# Side-chain replacements in a minibinder against a Campylobacterales periplasmic protein

The target was a periplasmic protein from Campylobacterales, possibly represented here by a single domain.

Target sequence: MSNNITFSKKIIMLSLLLLSPLFAIQEANIKSEMENKINYITTILQNKNLSSTEKKGQISPTTDSIFDYTTMSKISLGKKWKQLTVEERENFSQKFKTKLKNSYFEKLELYTNEKVLVKELKKLKATRIQLYTEIVAAEENYEIIYKFYKVKASNDWLIYDIDITGVSIIQTYRKQFSEFLATKSFNELLNSL

Its site included a helical stretch from Lys99 to Leu110, strands and loops around Tyr142 and Ile164, and another helical stretch from Ile169 to Phe180. The binder had 63 residues, with strands followed by two helices.

Starting binder sequence: MKKIVYFKDGKVYIIDEDGDVREISYEDASVKEIKQGFRENAKKHPPFADFIELLMRDIFGIR

Predicted structure:
């Protein structure tokens, strides 16, 4: 009887420890929350008992809690965004979100056991913070910078872009979409995603 | 020497044929220049070449 109660408490405590907080990140906690989320993600990626589909399913809620896919979509379309209807914005944002999620999960599958160093915060302005991180590989390290903005009328911070080895991902999409739209329609872009 | 494009601190740098370096924004850079910068990253960082190739495919492979 007593051992069964103690065992149940250990299972409940372990289950609570596995339930990572999926709330938006506050400024004071950006570094620690990102360390926790990165550690959770790398733990899942290293779990050989999980399929790729199971890993994606376990990682997606964590990444969805920190990325602002609508703001990423807005930035990626630049001035075209202002010309779109609400329905067109929603359709694009949904397709672009799916594209980005499939893209970064594909890259996460390249992960084996690299160490991720969460380094310094750089506050650029009251509403913009960059978090510098580094992936330690066998022969060299490469830098990933997470770009956060403060959500209007709240204390929440979300990621609107990532720099990988000095390359802004969302600004590069913006350049590519601008070039595409110079000769093709928005509906053609939407269907190409 | 040939024109070289590289990225540093979220900015685009161009080394022209005379070796002079200038900084441009992503907005001022062409897609051809951005692609060249990705190729320079892959060349300078061989362990990351597969990662960079997948990234280029996702961004520039829109059809």
């Amino acid at each position: 009887m007593s051992n069964n109660i103690t065992f149940s408490k250990k299972i409940i405590m372990l289950s609570l420890l596995l339930l990572s907080p999926l709330f938006a990140i506050q400024e004071a906690n950006i570094k620690s929350e990102m360390e926790n989320k990165i550690n959770y993600i790398t733990t899942i990626l290293q779990n050989k008992n999980l399929s790729s589909t199971e890993k994606k399913g376990q990682i997606s809620p964590t990444t969805d809690s920190i990325f602002d896919y609508t703001t990423m979509s807005k930035i990626s379309l630049g001035k075209k965004w202002k010309q779109l209807t609400v329905e067109e914005r929603e359709n694009f944002s949904q397709k672009f979100k799916t594209k980005l999620k499939n893209s970064y999960f594909e890259k996460l599958e390249l992960y084996t056991n690299e160490k991720v160093l969460v380094k310094e915060l750089k506050k650029l302005k009251a509403t913009r913070i960059q978090l510098y991180t580094e992936i330690v590989a066998a022969e060299e390290n490469y830098e990933i910078i997470y770009k956060f903005y403060k959500v209007k009328a709240s204390n929440d911070w979300l990621i609107y872009d990532i720099d990988i080895t000095g390359v802004s991902i969302i600004q590069t999409y913006r350049k590519q979409f601008s070039e595409f739209l110079a000769t093709k329609s928005f509906n053609e872009l939407l269907n190409s995603l | 020497m040939k024109k070289i494009v590289y990225f540093k601190d979220g900015k685009v740098y161009i080394i022209d044929e005379d070796g002079d370096v200038r900084e441009i924004s992503y907005e001022d850079a062409s897609v051809k220049e951005i692609k060249q910068g990705f190729r320079e990253n892959a060349k300078k960082h061989p362990p990351f070449a597969d990662f960079i190739e997948l990234l280029m495919r996702d961004i520039f492979g829109i059809r």

All structures and binding changes described here came from computation rather than laboratory measurement. Each variant was made from the best design so far, called the baseline, and compared with it.

## Asp50→Lys

Asp50, in the binder's second helix, had no consistent contact with the target. Its replacement with lysine was predicted to stabilize the complex, and the variant became the baseline. Lys50 only grazed target Leu110, which hardly explains the gain. Reversing the charge may have suited the surroundings.

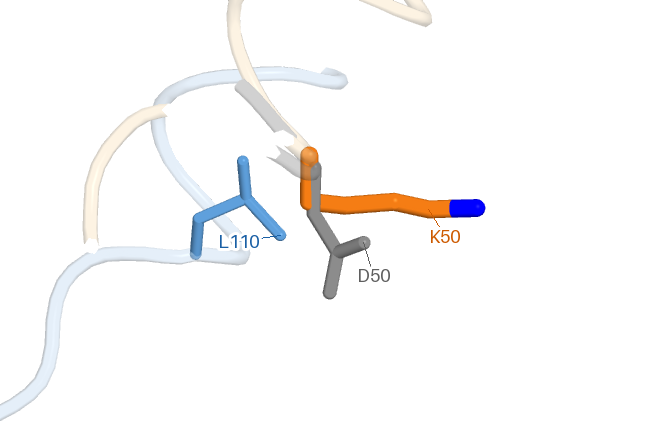
Asp50→Lys near target Leu110, with the old side chain gray, the new one orange and the target residue blue. Dashes in these pictures mark polar contacts in a single prediction; only those that persist from model to model count as bonds in the text.

## Ile59→Ala

Further along that helix, binder Ile59 rested against target Thr172, Tyr173 and Gln176. Alanine was predicted to destabilize the complex greatly, so isoleucine stayed. Ala59 still met Tyr173 and made a backbone hydrogen bond to Gln176, but no longer reached Thr172, and binder Ile62 lost contact with target Phe180. A methyl group was probably too small to fill this space.

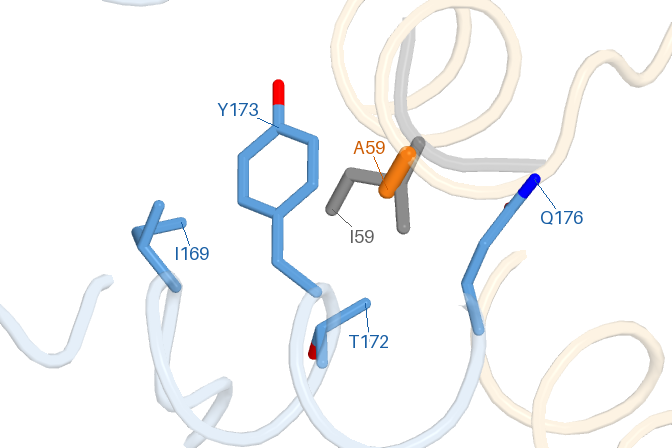
Ile59→Ala beside target Ile169, Thr172, Tyr173 and Gln176.

## Pro47→Gly

Pro47 lay in the loop between the binder's helices, without a lasting target contact. The prediction for glycine was a more stable complex, and it was carried forward. Gly47 merely brushed target Tyr142, but neighboring binder Phe48 gained a backbone hydrogen bond to that residue. A more flexible loop may have allowed this bond to form.

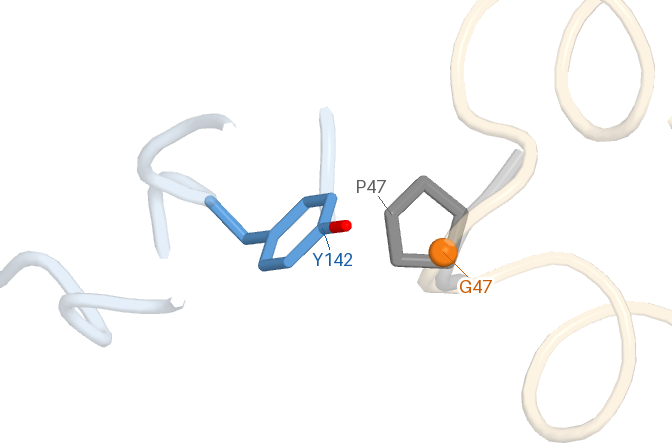
Pro47→Gly beside target Tyr142.

## Tyr26→Asp

Binder loop residue Tyr26 hydrogen-bonded to the backbone of target Ser168 and lay against Ser168, Gln171 and Thr172. Aspartate brought a large predicted destabilization and was not kept. The variant could not be placed reliably on the target, leaving its contacts unknown. A short, charged side chain presumably supplied neither the ring's surface nor the hydroxyl's reach.

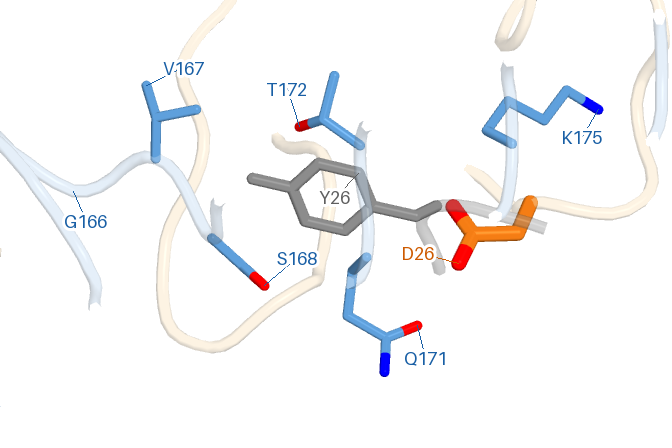
Tyr26→Asp, with the variant laid onto the baseline pose, near target Ser168, Gln171 and Thr172.

## Leu54→Lys

In the binder's second helix, Leu54 leaned on target Glu106. Lysine left predicted stability about the same, and the baseline kept leucine. Lys54 formed a salt bridge with Glu106 and touched target Lys107 and Leu110, while binder Arg57 lost its own bridge to Glu106. One ion pair may simply have been traded for another.

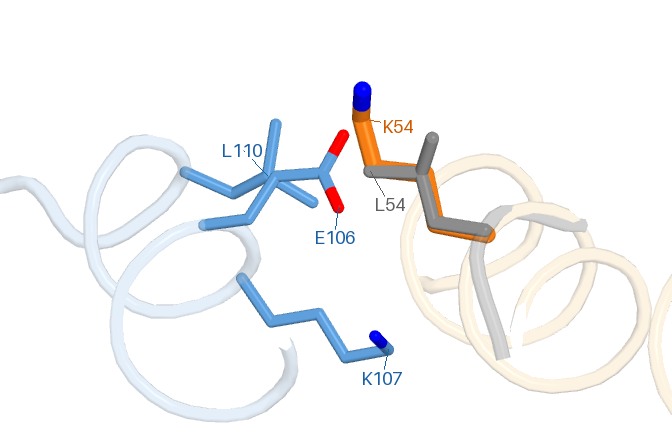
Leu54→Lys with target Glu106, Lys107 and Leu110.

## Phe60→Tyr

Phe60, near the end of the same binder helix, contacted target Thr172 and Gln176. Tyrosine was predicted to destabilize the complex and was dropped. Tyr60 retained Gln176 but lost Thr172, although binder Ile62 gained a contact with target Ser192. Accommodating the added hydroxyl may have shifted the ring off the threonine.

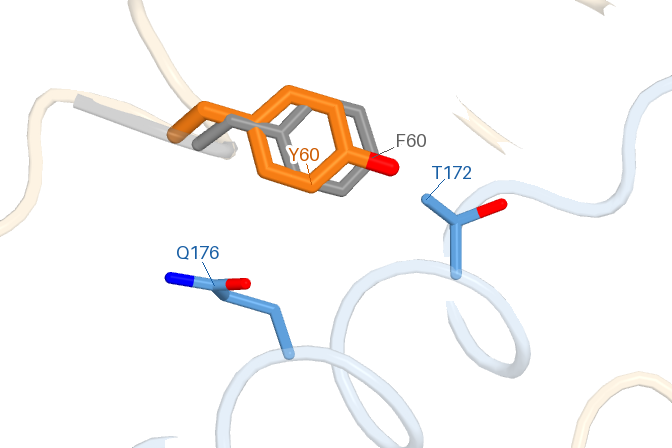
Phe60→Tyr next to target Thr172 and Gln176.

## Asp9→Thr

From a binder loop, Asp9 made only glancing contact with target Tyr132 and Asp163. With threonine, the complex was predicted to be far less stable, so aspartate remained. Thr9 lightly touched target Thr165 and Gly166 instead. Elsewhere, binder Tyr26 lost its packing against target Thr172, and binder Val31 against target Lys175. The local contacts do not explain so large an effect, though the distant changes suggest a shifted pose.

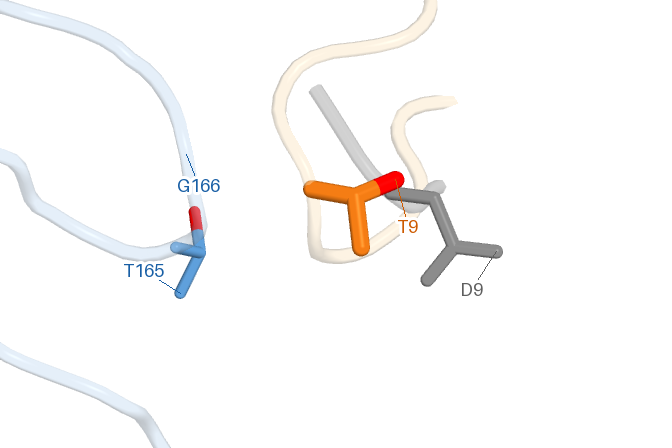
Asp9→Thr near target Thr165 and Gly166, with the old binder laid onto the new pose.

## Phe7→Ile

Phe7, on the binder's first strand, covered target Gly166 and Val167. Isoleucine destabilized the modelled complex and was not adopted. Ile7 reached only Val167, and binder Asn41 lost a hydrogen bond to target Thr165, although backbone hydrogen bonds appeared elsewhere. A flat ring probably fitted over the glycine backbone better than a branched side chain did.

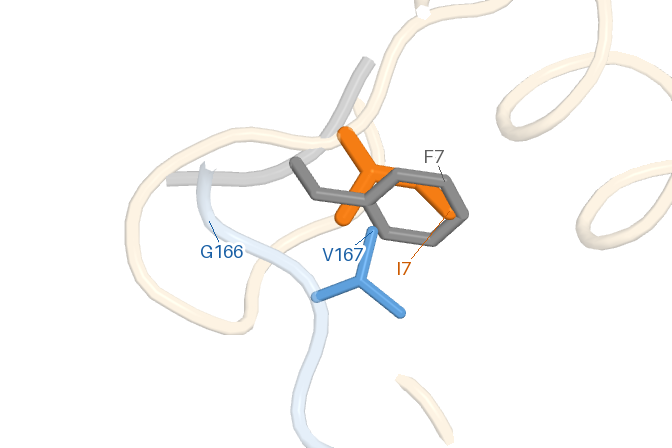
Phe7→Ile with target Gly166 and Val167.

## Asp58→Ser

Asp58, in the binder's second helix, formed a salt bridge with target Lys107, a hydrogen bond to Ser103 and a backbone hydrogen bond to Lys99. It also sat near the like charge of target Glu106. Serine was predicted to destabilize the complex severely, and the baseline stood. No dependable binding pose emerged. Losing the charge and reach of the carboxylate likely outweighed any relief from repulsion.

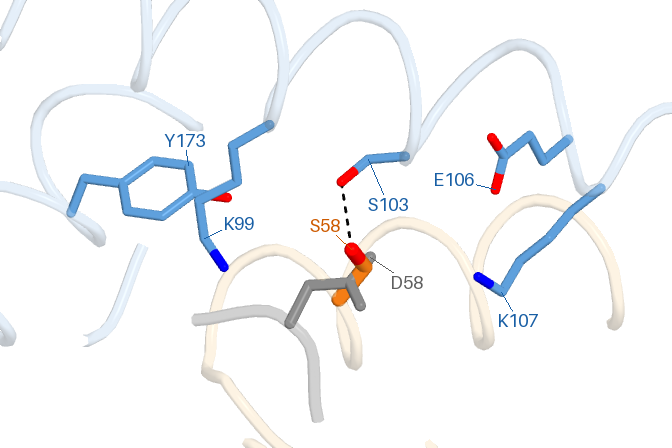
Asp58→Ser among target Lys99, Ser103, Glu106 and Lys107.

## Arg57→Lys

The adjacent binder residue, Arg57, formed a salt bridge with target Glu106 while lying close to the target's positive Lys107. Lysine made essentially no difference to predicted stability, and arginine was retained. Lys57 had no persistent target contact, while binder Asn41 gained a hydrogen bond to the backbone of target Thr165. The bridge may have been worth little, offset by the nearby repulsion.

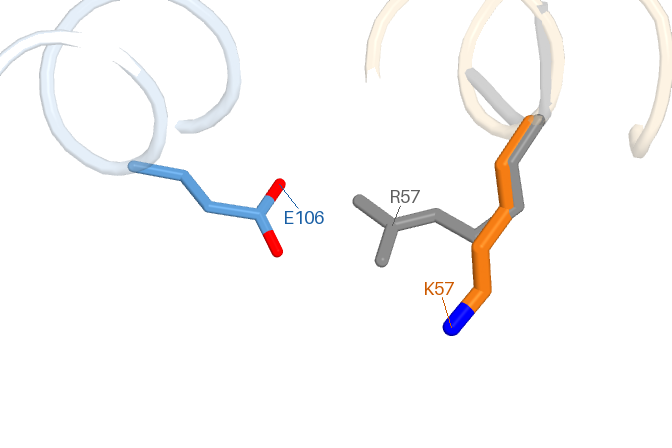
Arg57→Lys near target Glu106.

## Ile59→Met

This variant put methionine in place of binder Ile59, which touched target Thr172, Tyr173 and Gln176. The replacement was predicted to destabilize the complex and was set aside. Met59 kept Thr172 and Tyr173 and reached target Ile169, but lost Gln176. The penalty was smaller than with alanine, suggesting that nonpolar bulk helped and that isoleucine's compact, branched shape fitted better than a flexible chain.

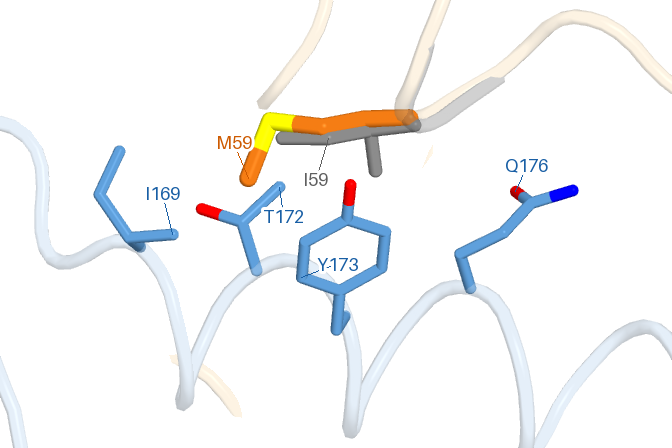
Ile59→Met with target Ile169, Thr172, Tyr173 and Gln176.

## Asp20→Val and Ile34→Leu

Valine replaced Asp20, which sat on the binder's third strand without a regular target contact, and leucine replaced Ile34, which met target Lys175 from the binder's first helix. Together they were predicted to stabilize the complex greatly, and both entered the baseline.

Val20 likewise had no regular contact, and Leu34 still met Lys175. The gains lay elsewhere: a hydrogen bond between the backbones of binder Gly10 and target Gly166, a salt bridge from binder Glu27 to target Arg174, and a backbone hydrogen bond from binder Val31 to target Glu179. Binder Phe60 and Ile62 lost their packing against target Gln176. Valine generally suits strands and leucine helices, so the fold may have settled more favorably, but neither replacement can be credited alone.

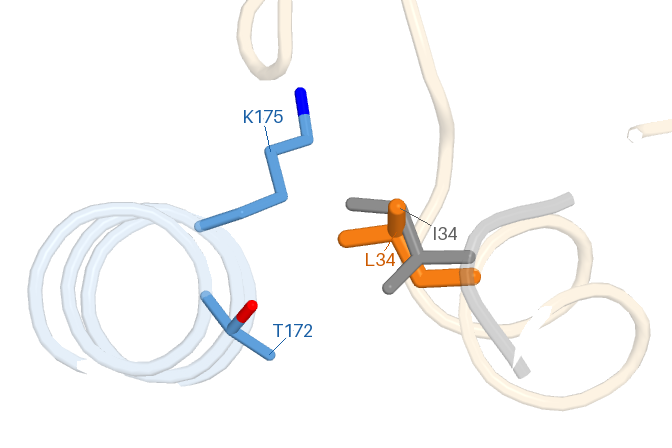
Ile34→Leu beside target Thr172 and Lys175.

## Asp58→Tyr

In the new baseline, binder Asp58 still bonded to target Lys99, Ser103 and Lys107, close to Glu106. Tyrosine was predicted to destabilize the complex sharply and was discarded. Tyr58 kept the backbone bond to Lys99, lay against target Asn102, Ser103 and Glu106, and hydrogen-bonded to Glu106 and the Asn102 backbone. However, the Lys107 salt bridge and Ser103 hydrogen bond were gone. Together with the serine result, this suggests that the carboxylate mattered more than added contact area.

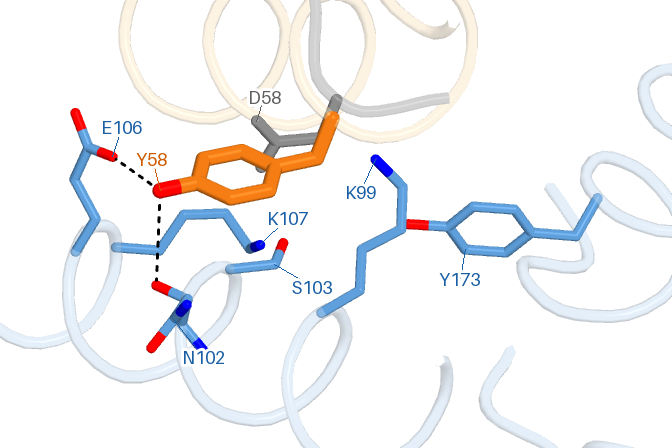
Asp58→Tyr among target Lys99, Asn102, Ser103, Glu106 and Lys107.

## His45→Arg

His45, in the loop between the binder's helices, hydrogen-bonded to target Glu140 and nestled against Glu140, Tyr142 and Thr165. Arginine caused a large computed loss of stability, so histidine stayed. The variant's position on the target was too uncertain to assign contacts. Although arginine can pair with glutamate, it may have been too long for a space that suited a compact ring.

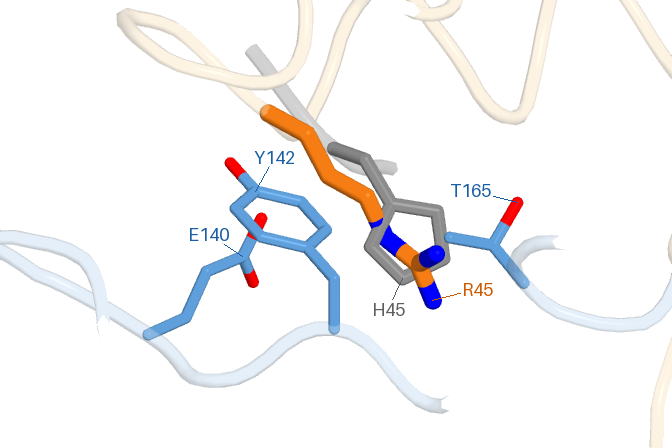
His45→Arg with target Glu140, Tyr142 and Thr165.

## Phe51→Asp

Phe51, in the binder's second helix, sat against target Lys107, Leu110 and Ile164. Aspartate was predicted to destabilize the complex strongly, and the baseline was unchanged. Asp51 made a salt bridge with Lys107 but lost Leu110 and Ile164. The ion pair apparently could not make up for removing a ring from this hydrophobic patch.

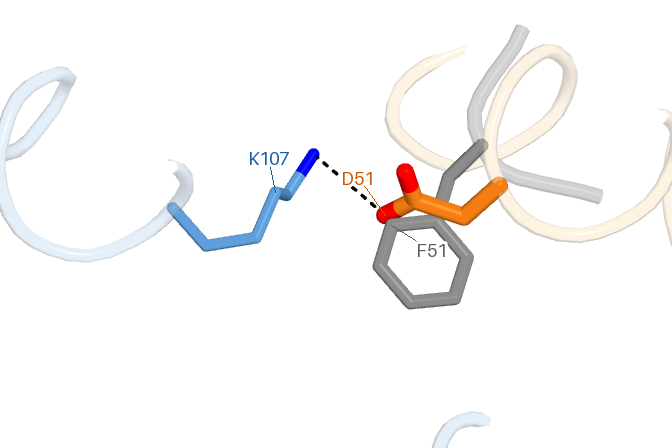
Phe51→Asp near target Lys107, with the old binder laid onto the new pose.

## Asp20→Val, Ile34→Leu, Pro47→Gly and Asp50→Lys combined

The best design overall carried these four replacements. Its complex was predicted to be far more stable than the starting one, and its interface was modelled with confidence.

Final binder sequence: MKKIVYFKDGKVYIIDEDGVVREISYEDASVKELKQGFRENAKKHPGFAKFIELLMRDIFGIR

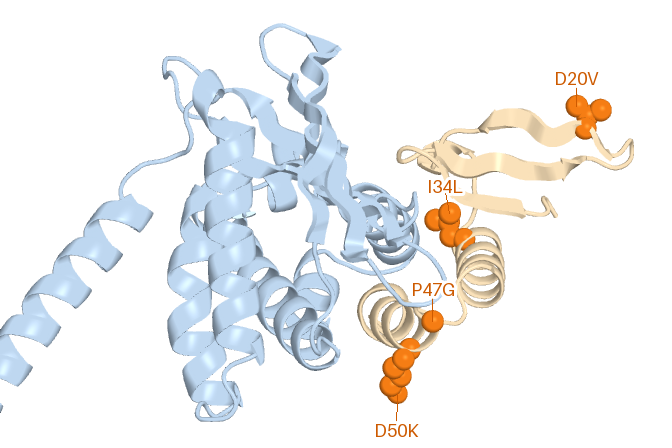
The final complex, with the target pale blue, the binder pale orange and the side chains that differ from the start as orange spheres.

## What the target wanted from a binder

The predictions favored nonpolar side chains along the binder's second helix: Phe51 against target Leu110 and Ile164, branched Ile59 against target Thr172 and Tyr173, and Phe60 beside it. On the target's loops they favored rings, with binder Phe7 over Gly166 and Val167, binder Tyr26 at Ser168, and binder His45 at Glu140. Aspartate was preferred at binder position 58, facing target Ser103 and Lys107, and at binder position 9, for less clear reasons.

Predicted gains came from outside these anchors, with binder Lys50, Gly47, and Val20 together with Leu34, while binder positions 54 and 57 tolerated lysine. The predictions argued against shrinking or reshaping the anchors, swapping interface rings for charged groups, or removing either aspartate, even when the replacement offered new polar contacts.